Scientist: The surface this nanobody covers, on an adhesin from Neisseriaceae, is a set of strands with aromatic and charged side chains, plus a loop near the target's C-terminus.

The target is: MNIKILLISALFLSGTAFSAPIDKDTLFYCQFNNGKQVRIEQHGDKIRYRFGKNLARPELAFEQPANQVFRNYLTPLLDDNQRREIIEIYLRNGSASYVATVTSTIGKPEYTLSAENADTKHIMTCKERGAFVNLRMALDLMPVLLDTY

The starting binder is: EVQLVESGGGLVQPGGSLRLSCAASGVTFDNYAMGWFRQAPGKGREFVATHVRIWNIGRTNYADSVKGRFTISRDNAGNSVYLQMNSLRAEDTAVYYCLFVKGGFTKDASKYDYWGQGTQVTVSS

In silico complex, binder last:
């Protein structure tokens, strides 16, 4: 097995910006307890999803047109007679579906990311610190499937 | 064009159960909502329950008055939905209408122009 080691002369460019995990295009960002991150963002007329320990070299990345990202808005009544606000967005990559969820009650919001199909749901709960969600601005770009208002 | 067939209504005593069915045919896509409205005598149509399909995912929502008593489900092999109605009360007496919606489902019945015949549910001693 022949391994060529390319010596790349690194030109250090002053002012080379590393893309911040949160900016004006960020719809959903968080870190998980396993050290992985997710960033969902507007990228032109598309929605971009990136997931992994290093978002510059993500373990999973894909884009889809914003008009193919579906949304739900729900206000279910809980067992304690508190009304919860739930905002979800749905992205697809091949046969896998990914759901970013914001759940708000009196108190603090909860943010989750799930990978789902008909038979299984794998949920990761965001760390509260450093999480950022601005799904309300993007909801006008996405077709609604359910609206309780 | 999607066609709907509603069934399963009938007469039942308070505390009893019924299962309504809505069979959809002609569905060629995997993002839609199916839901139930009901109309009691002398009243407008009101939202009961909905099942939203998003590819291979389902989400459900219920009117507050039926939550915990009614369960909506979808046939995994088809595009039929079912409304299991338990602990029925006299105030559940109504004609029940099924809807199929591609795009946004809303609880506001005035947004929909076309209704089938529905299926009568009567809860009486």
């Amino acid at each position: 097995m022949n391994i060529k080691i390319l010596l790349i002369s690194a030109l250090f460019l002053s002012g080379t910006a590393f893309s911040a995990p949160i900016d004006k295009d960020t719809l959903f960002y968080c870190q998980f307890n396993n050290g992985k991150q997710v960033r969902i963002e507007q990228h032109g007329d598309k929605i971009r999803y990136r997931f992994g320990k290093n978002l510059a070299r993500p373990e999973l990345a894909f884009e889809q047109p914003a008009n193919q990202v579906f949304r739900n808005y729900l206000t279910p009544l809980l067992d304690d007679n508190q009304r919860r606000e739930i905002i979800e967005i749905y992205l697809r990559n091949g046969s896998a579906s990914y759901v970013a969820t914001v759940t708000s009650t009196i108190g603090k919001p909860e943010y989750t990311l799930s990978a789902e199909n008909a038979d299984t749901k794998h949920i990761m709960t965001c760390k509260e610190r450093g999480a950022f969600v601005n799904l309300r601005m993007a909801l006008d770009l996405m077709p609604v499937l359910l609206d309780t208002y | 064009e999607v066609q709907l067939v509603e069934s399963g209504g009938g007469l039942v005593q308070p505390g009893g159960s019924l299962r309504l069915s809505c069979a959809a045919s002609g569905v060629t896509f995997d993002n839609y909502a199916m839901g139930w409205f009901r109309q009691a005598p002398g009243k407008g149509r009101e939202f009961v329950a909905t099942h939203v399909r998003i590819w291979n995912i389902g989400r459900t929502n219920y009117a507050d008055s039926v939550k915990g008593r009614f369960t909506i489900s979808r046939d995994n092999a088809g595009n039929s939905v079912y409304l299991q109605m338990n602990s029925l009360r006299a105030e559940d007496t109504a004609v029940y209408y099924c809807l199929f919606v591609k795009g946004g489902f809303t609880k506001d019945a005035s947004k929909y122009d076309y209704w089938g015949q529905g299926t009568q549910v009567t809860v009486s001693s």

Colleague: Every structure and outcome here is computed, so these are plausible predictions that no measurement has checked. Numbering runs sequentially along each chain, with no antibody scheme.

Scientist: Each round edits the incumbent, the best binder so far. W55 in CDR2 rests against target F70, Y90, L91, R92 and S97, while G103 in CDR3 grazes target V144 and L145. What happens with W55->N + G103->V?

Colleague: Binding probably deteriorates sharply, and no reliable pose emerges. Losing the broad tryptophan ring is a plausible cause, though valine may contribute.

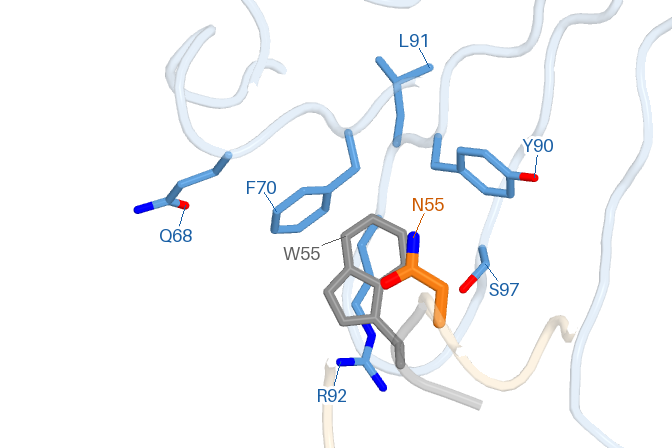
W55->N is laid onto the earlier pose near target F70, Y90 and R92, with the old side chain gray, the new orange and target residues blue. These views use one predicted model apiece and draw its polar contacts as dashes; some don't hold up in repeat predictions, and the text doesn't count them.

Scientist: I57 in CDR2 contacts target Y90, S97 and E116. Does I57->N + G103->L leave binding intact?

Colleague: No, it likely impairs binding. N57 hydrogen-bonds to target S97 and L103 meets target F70 and P143, while binder I54 loses F70. The hydrogen bond may not repay isoleucine's lost packing.

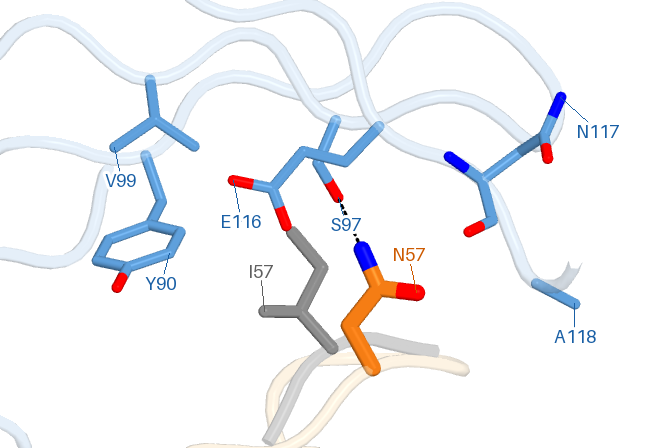
I57->N is shown with target Y90, S97 and E116.

Scientist: T106 in CDR3 only brushes target D147. Would W55->Q + T106->H disrupt binding?

Colleague: Yes, predicted binding is severely disrupted, with no convincing pose. Again, a polar amide seems a poor substitute for tryptophan, though the edits aren't separated.

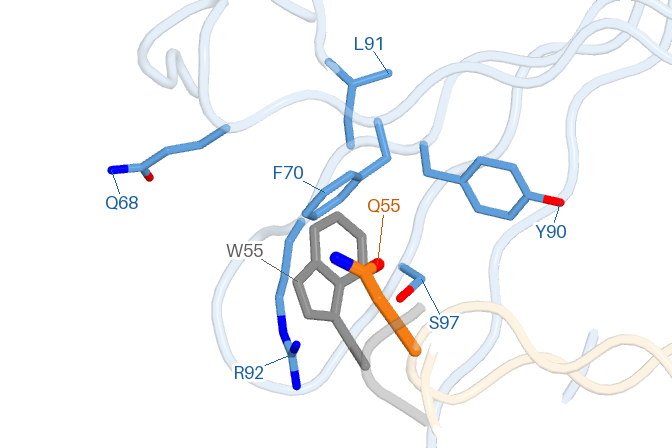
W55->Q is shown with target F70, Y90 and R92.

Scientist: N31 in CDR1 lies against target F70, and R53 in CDR2 skims target L145. Is the N31->Q + R53->I variant predicted to bind more tightly than the incumbent?

Colleague: No, it is predicted to bind less tightly. Q31 keeps F70, and I53 grazes target L146. Binder D30 loses its salt bridge to target R92, perhaps outweighing contacts gained elsewhere.

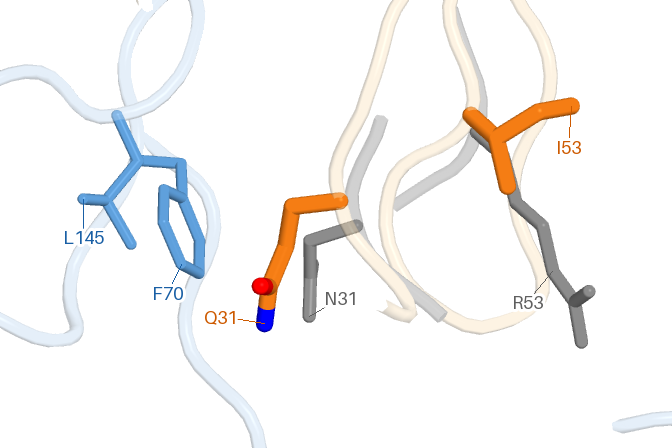
N31->Q + R53->I is shown with target F70 and L145.

Scientist: What happens with W55->Y alone, keeping an aromatic ring beside target F70 and Y90?

Colleague: Binding probably deteriorates. Y55 hydrogen-bonds to the target's Q68 backbone and keeps R92, but loses the other packing. This suggests the site favors tryptophan's larger surface.

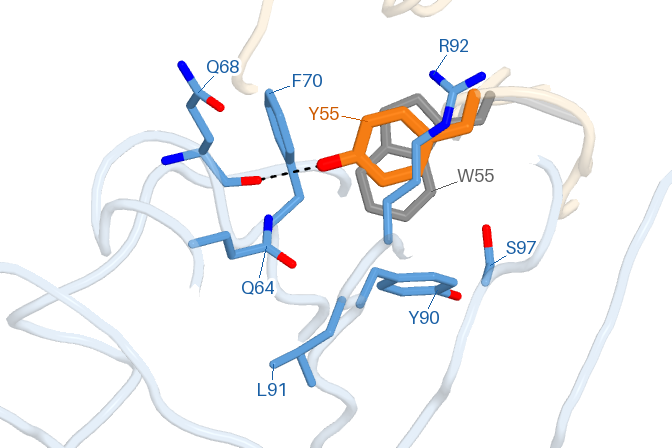
W55->Y is shown with target Q68, F70, Y90 and R92.

Scientist: A33 in CDR1 hardly reaches target L145. F105 in CDR3 forms backbone hydrogen bonds with target L145 and D147 and leans on L146. Does A33->L + F105->Y leave binding intact?

Colleague: No, it is expected to impair binding. The pose shifts, L33 meets target L146, and Y105 merely brushes target M142, P143 and V144. Losing the backbone pairing may be the cost.

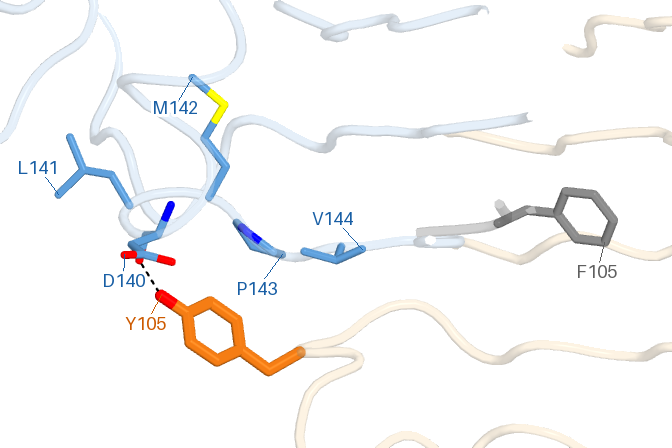
F105->Y is shown near target M142, P143 and V144, with the old binder laid onto the new pose.

Scientist: I54 in CDR2 sits among target F70, Y90 and L145. Would I54->R disrupt binding?

Colleague: Yes, modelled binding suffers greatly, with no dependable pose. This hydrophobic patch probably cannot accommodate a long, charged side chain.

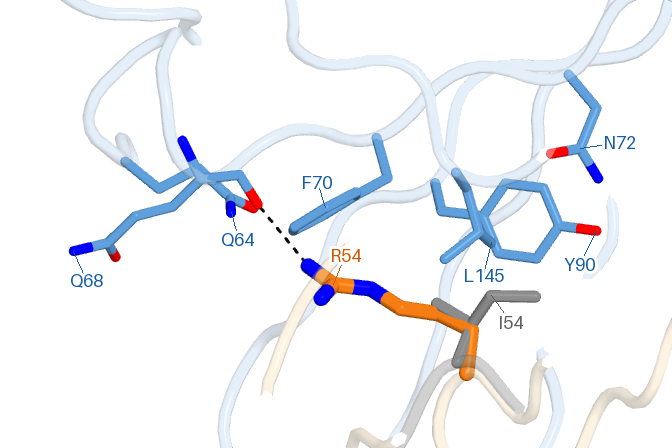
I54->R is shown with target F70, Y90 and L145.

Scientist: Binder G103 has no side chain and scarcely meets target V144 and L145. Is the G103->Y variant expected to bind more tightly than the incumbent?

Colleague: Yes, its predicted binding is tighter, and it becomes the incumbent. Y103 settles against target P143 and L145, although binder I54 loses target F70. The ring likely covers nonpolar surface that glycine leaves bare.

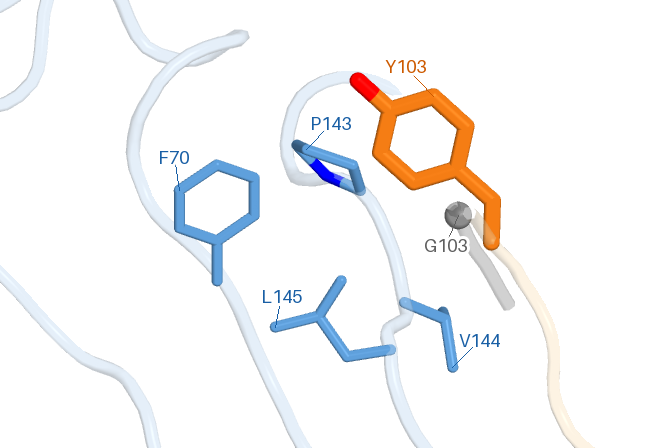
G103->Y is shown with target P143, V144 and L145.

Scientist: Binder I54 now contacts target Y90 and L145, and W55 keeps its original partners. What happens with I54->T + W55->F?

Colleague: Binding probably deteriorates greatly. T54 touches target F70, Y90 and L145, and F55 keeps all its partners but S97. However, salt bridges from binder D30 to target R92 and binder R59 to target E116 disappear. Smaller side chains may support those neighbors less well.

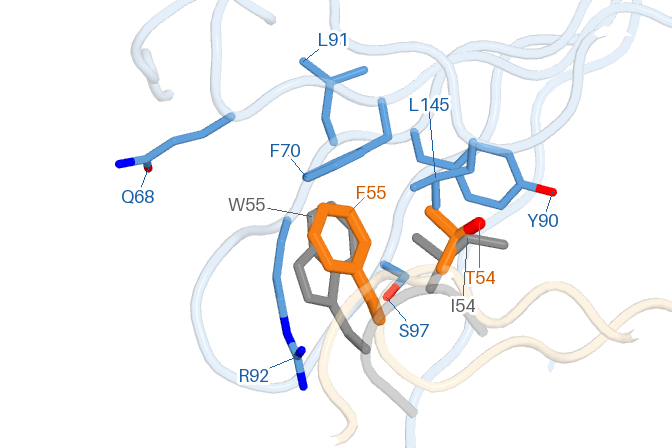
I54->T + W55->F is shown with target F70, Y90, R92 and L145.

Scientist: Binder W55 covers the target's strands, and F105 holds its C-terminal loop. Does W55->Y + F105->A leave binding intact?

Colleague: No, predicted binding is badly impaired, and no pose is trustworthy. Y55 is already unfavorable alone, and removing the F105 ring may loosen the loop contact too.

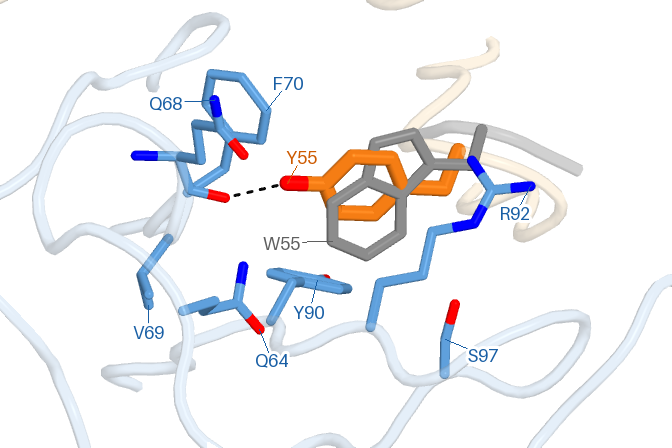
W55->Y is shown with target F70, Y90 and R92.

Scientist: Binder N31 now touches target F70 and L145, while G104 in CDR3 shares a backbone hydrogen bond with target V144. Would N31->V + G104->P disrupt binding?

Colleague: No, it likely enhances binding, and both edits carry forward. V31 keeps F70, and P104 trades the hydrogen bond for packing against V144. Binder R59, K67 and Y103 gain packing with target E88, L77 and F70, respectively. Valine may suit the aromatic surface and proline may stiffen CDR3, but their contributions can't be separated.

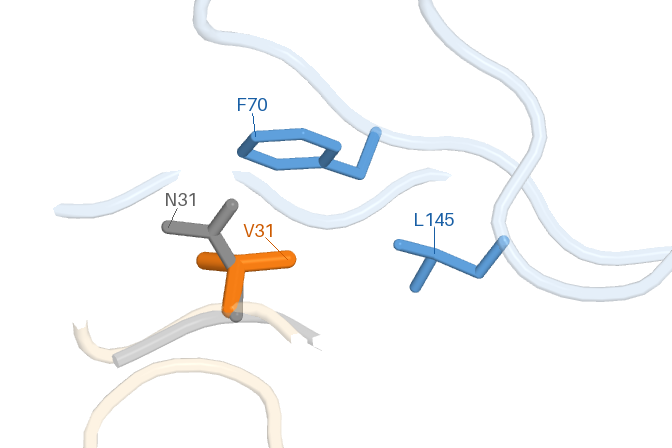
N31->V is shown with target F70 and L145.

Scientist: D30 in CDR1 pairs with target R92, and binder P104 rests on target V144. Is the D30->L + P104->Q variant predicted to bind more tightly than the incumbent?

Colleague: No, its computed binding is far weaker. Q104 restores the backbone bond to V144, but L30 finds no stable partner. Losing the salt bridge, proline's rigidity or both could explain it.

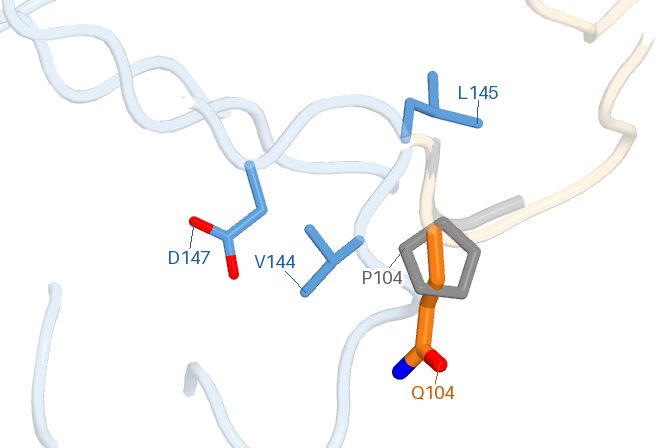
P104->Q is shown with target V144, L145 and D147.

Scientist: N56 in CDR2 lightly touches target S95, N117 and A118. What happens with W55->F + N56->L?

Colleague: Binding probably deteriorates. L56 nestles against target S95 and A118, but F55 loses target L91 and S97. The smaller ring again seems to cover too little.

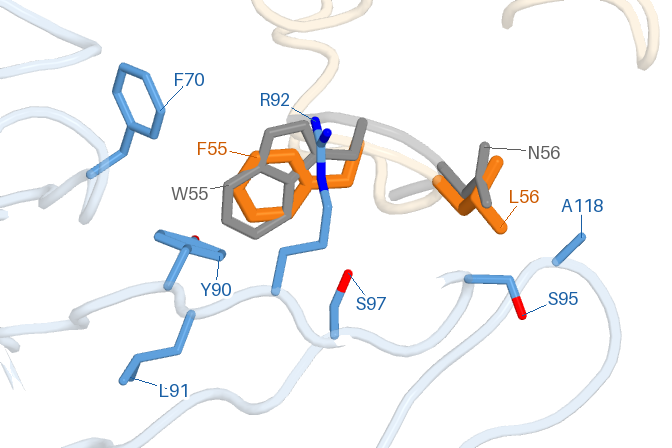
W55->F + N56->L is shown with target Y90, R92, S95 and A118.

Scientist: T50 in CDR2 now just grazes target L146. Does T50->F + W55->Q leave binding intact?

Colleague: No, computed binding falls steeply, without a credible pose. That fits the other tryptophan replacements, though F50 might also crowd the interface.

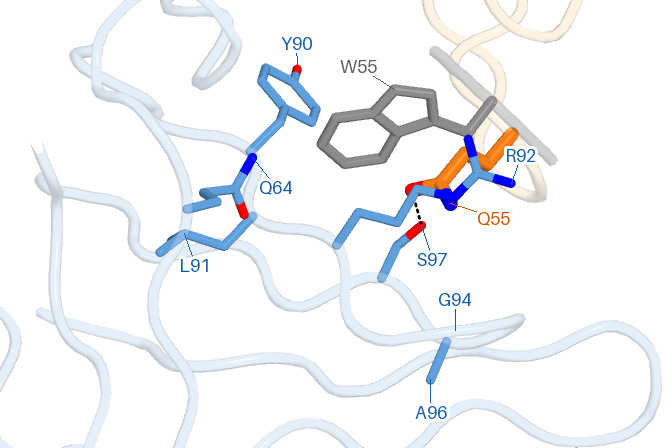
W55->Q is shown with target Y90, L91, R92 and S97.

Scientist: V52 in CDR2 contacts target L145 and L146, on the loop that binder F105 holds. Would V52->D + F105->V disrupt binding?

Colleague: Yes, a major disruption is predicted, and the pose is uncertain. Burying a carboxylate against leucines is probably costly, and shrinking F105 may add to that.

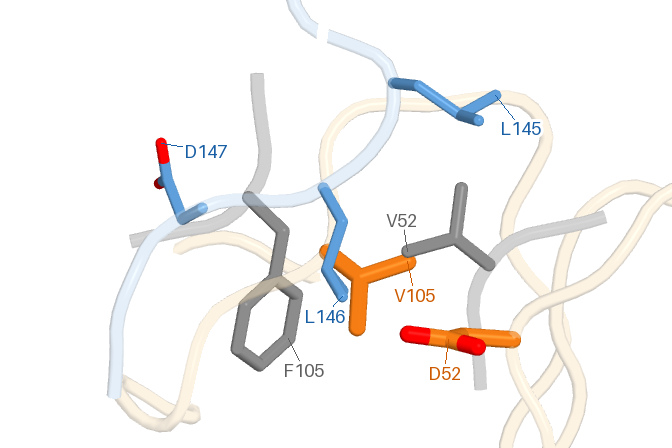
V52->D + F105->V is shown with target L145, L146 and D147.

Scientist: Binder N56 still skims target S95, N117 and A118, and F105 still pairs with the target's loop. Is the N56->A + F105->Y variant expected to bind more tightly than the incumbent?

Colleague: No, it is predicted to bind much less tightly. A56 keeps those light contacts, but the pose shifts and Y105 only grazes target N67. Salt bridges from binder R59 to target E88 and binder D64 to target R83 break. Both Y105 variants shift, suggesting the added hydroxyl fits poorly.

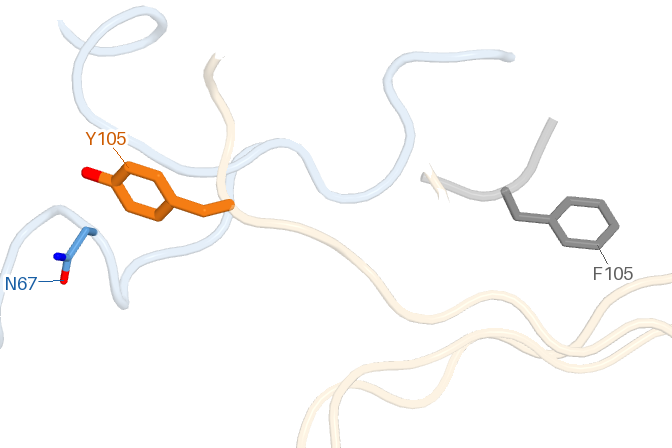
F105->Y is shown near target N67, with the old binder laid onto the new pose.

Scientist: Binder V52 lies against target L145 and L146, and K107 in CDR3 brushes target D147 and T148. What happens with V52->M + K107->R?

Colleague: Binding probably improves, making this the incumbent. M52 keeps both leucines, R107 reaches target L146, and binder I57 gains packing with target S97. Methionine may fill the space better, or arginine may help cover L146.

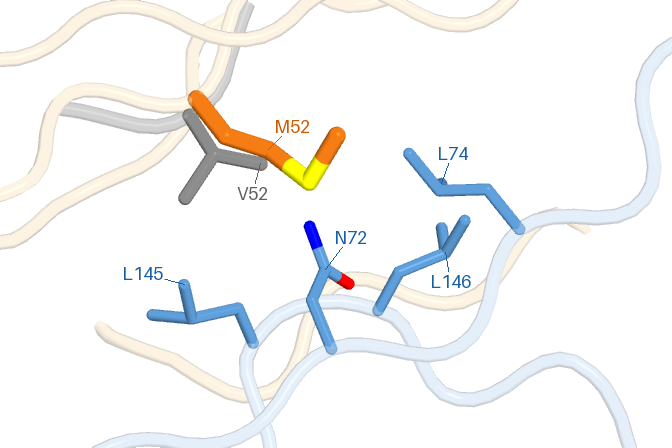
V52->M is shown with target L74, L145 and L146.

Scientist: Binder I57 contacts target Y90, S97 and E116, and F105 retains its loop contacts. Does I57->V + F105->V leave binding intact?

Colleague: No, it is predicted to impair binding heavily. V57 keeps only E116, while V105 preserves the backbone bonds and its contact with target L146. Binder R59, N61 and D64 also lose some packing, so the smaller side chains may loosen the whole fit.

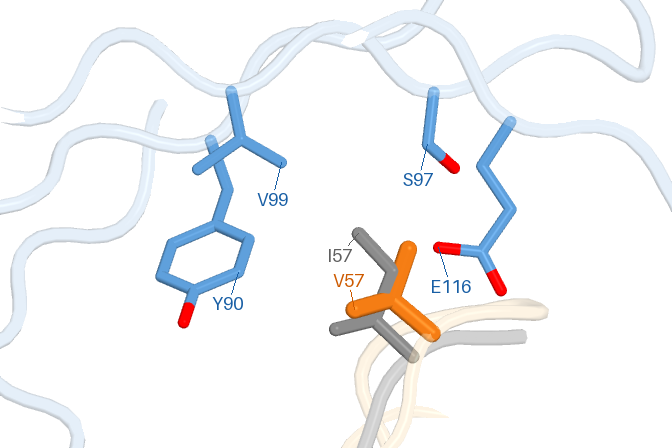
I57->V is shown with target Y90, S97 and E116.

Scientist: Which design is best overall?

Colleague: The one carrying N31->V + V52->M + G103->Y + G104->P + K107->R, which is predicted to bind far better than the start, in a confidently modelled pose.

Its sequence is: EVQLVESGGGLVQPGGSLRLSCAASGVTFDVYAMGWFRQAPGKGREFVATHMRIWNIGRTNYADSVKGRFTISRDNAGNSVYLQMNSLRAEDTAVYYCLFVKYPFTRDASKYDYWGQGTQVTVSS

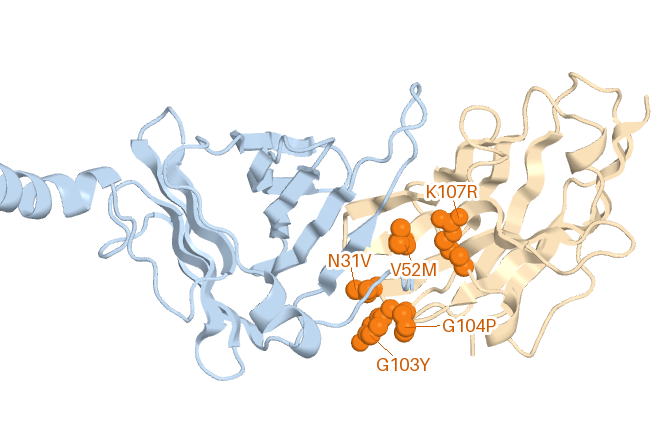
The final complex shows the target in pale blue, the binder in pale orange and the changed side chains as orange spheres.

Scientist: So what does this target want from a binder?

Colleague: On the strands, the predictions favor binder W55 spread over target F70, Y90 and R92, supported by nonpolar side chains at binder 31, 54 and 57. Salt bridges surround them: binder D30 to target R92, binder R59 to target E88 and E116, and framework D64 and K67 to target R83 and D79.

Along the target's P143 to D147 loop, they favor binder F105 with its backbone pairing, and tyrosine at 103. Binder P104, M52 and R107 also fit, though each arrives with a partner edit.

They argue against shrinking binder W55 or putting charge at 54. Paired edits also caution against charge at 52, shortening 57, removing D30 or replacing F105. A new hydrogen bond seems poor compensation for lost nonpolar packing.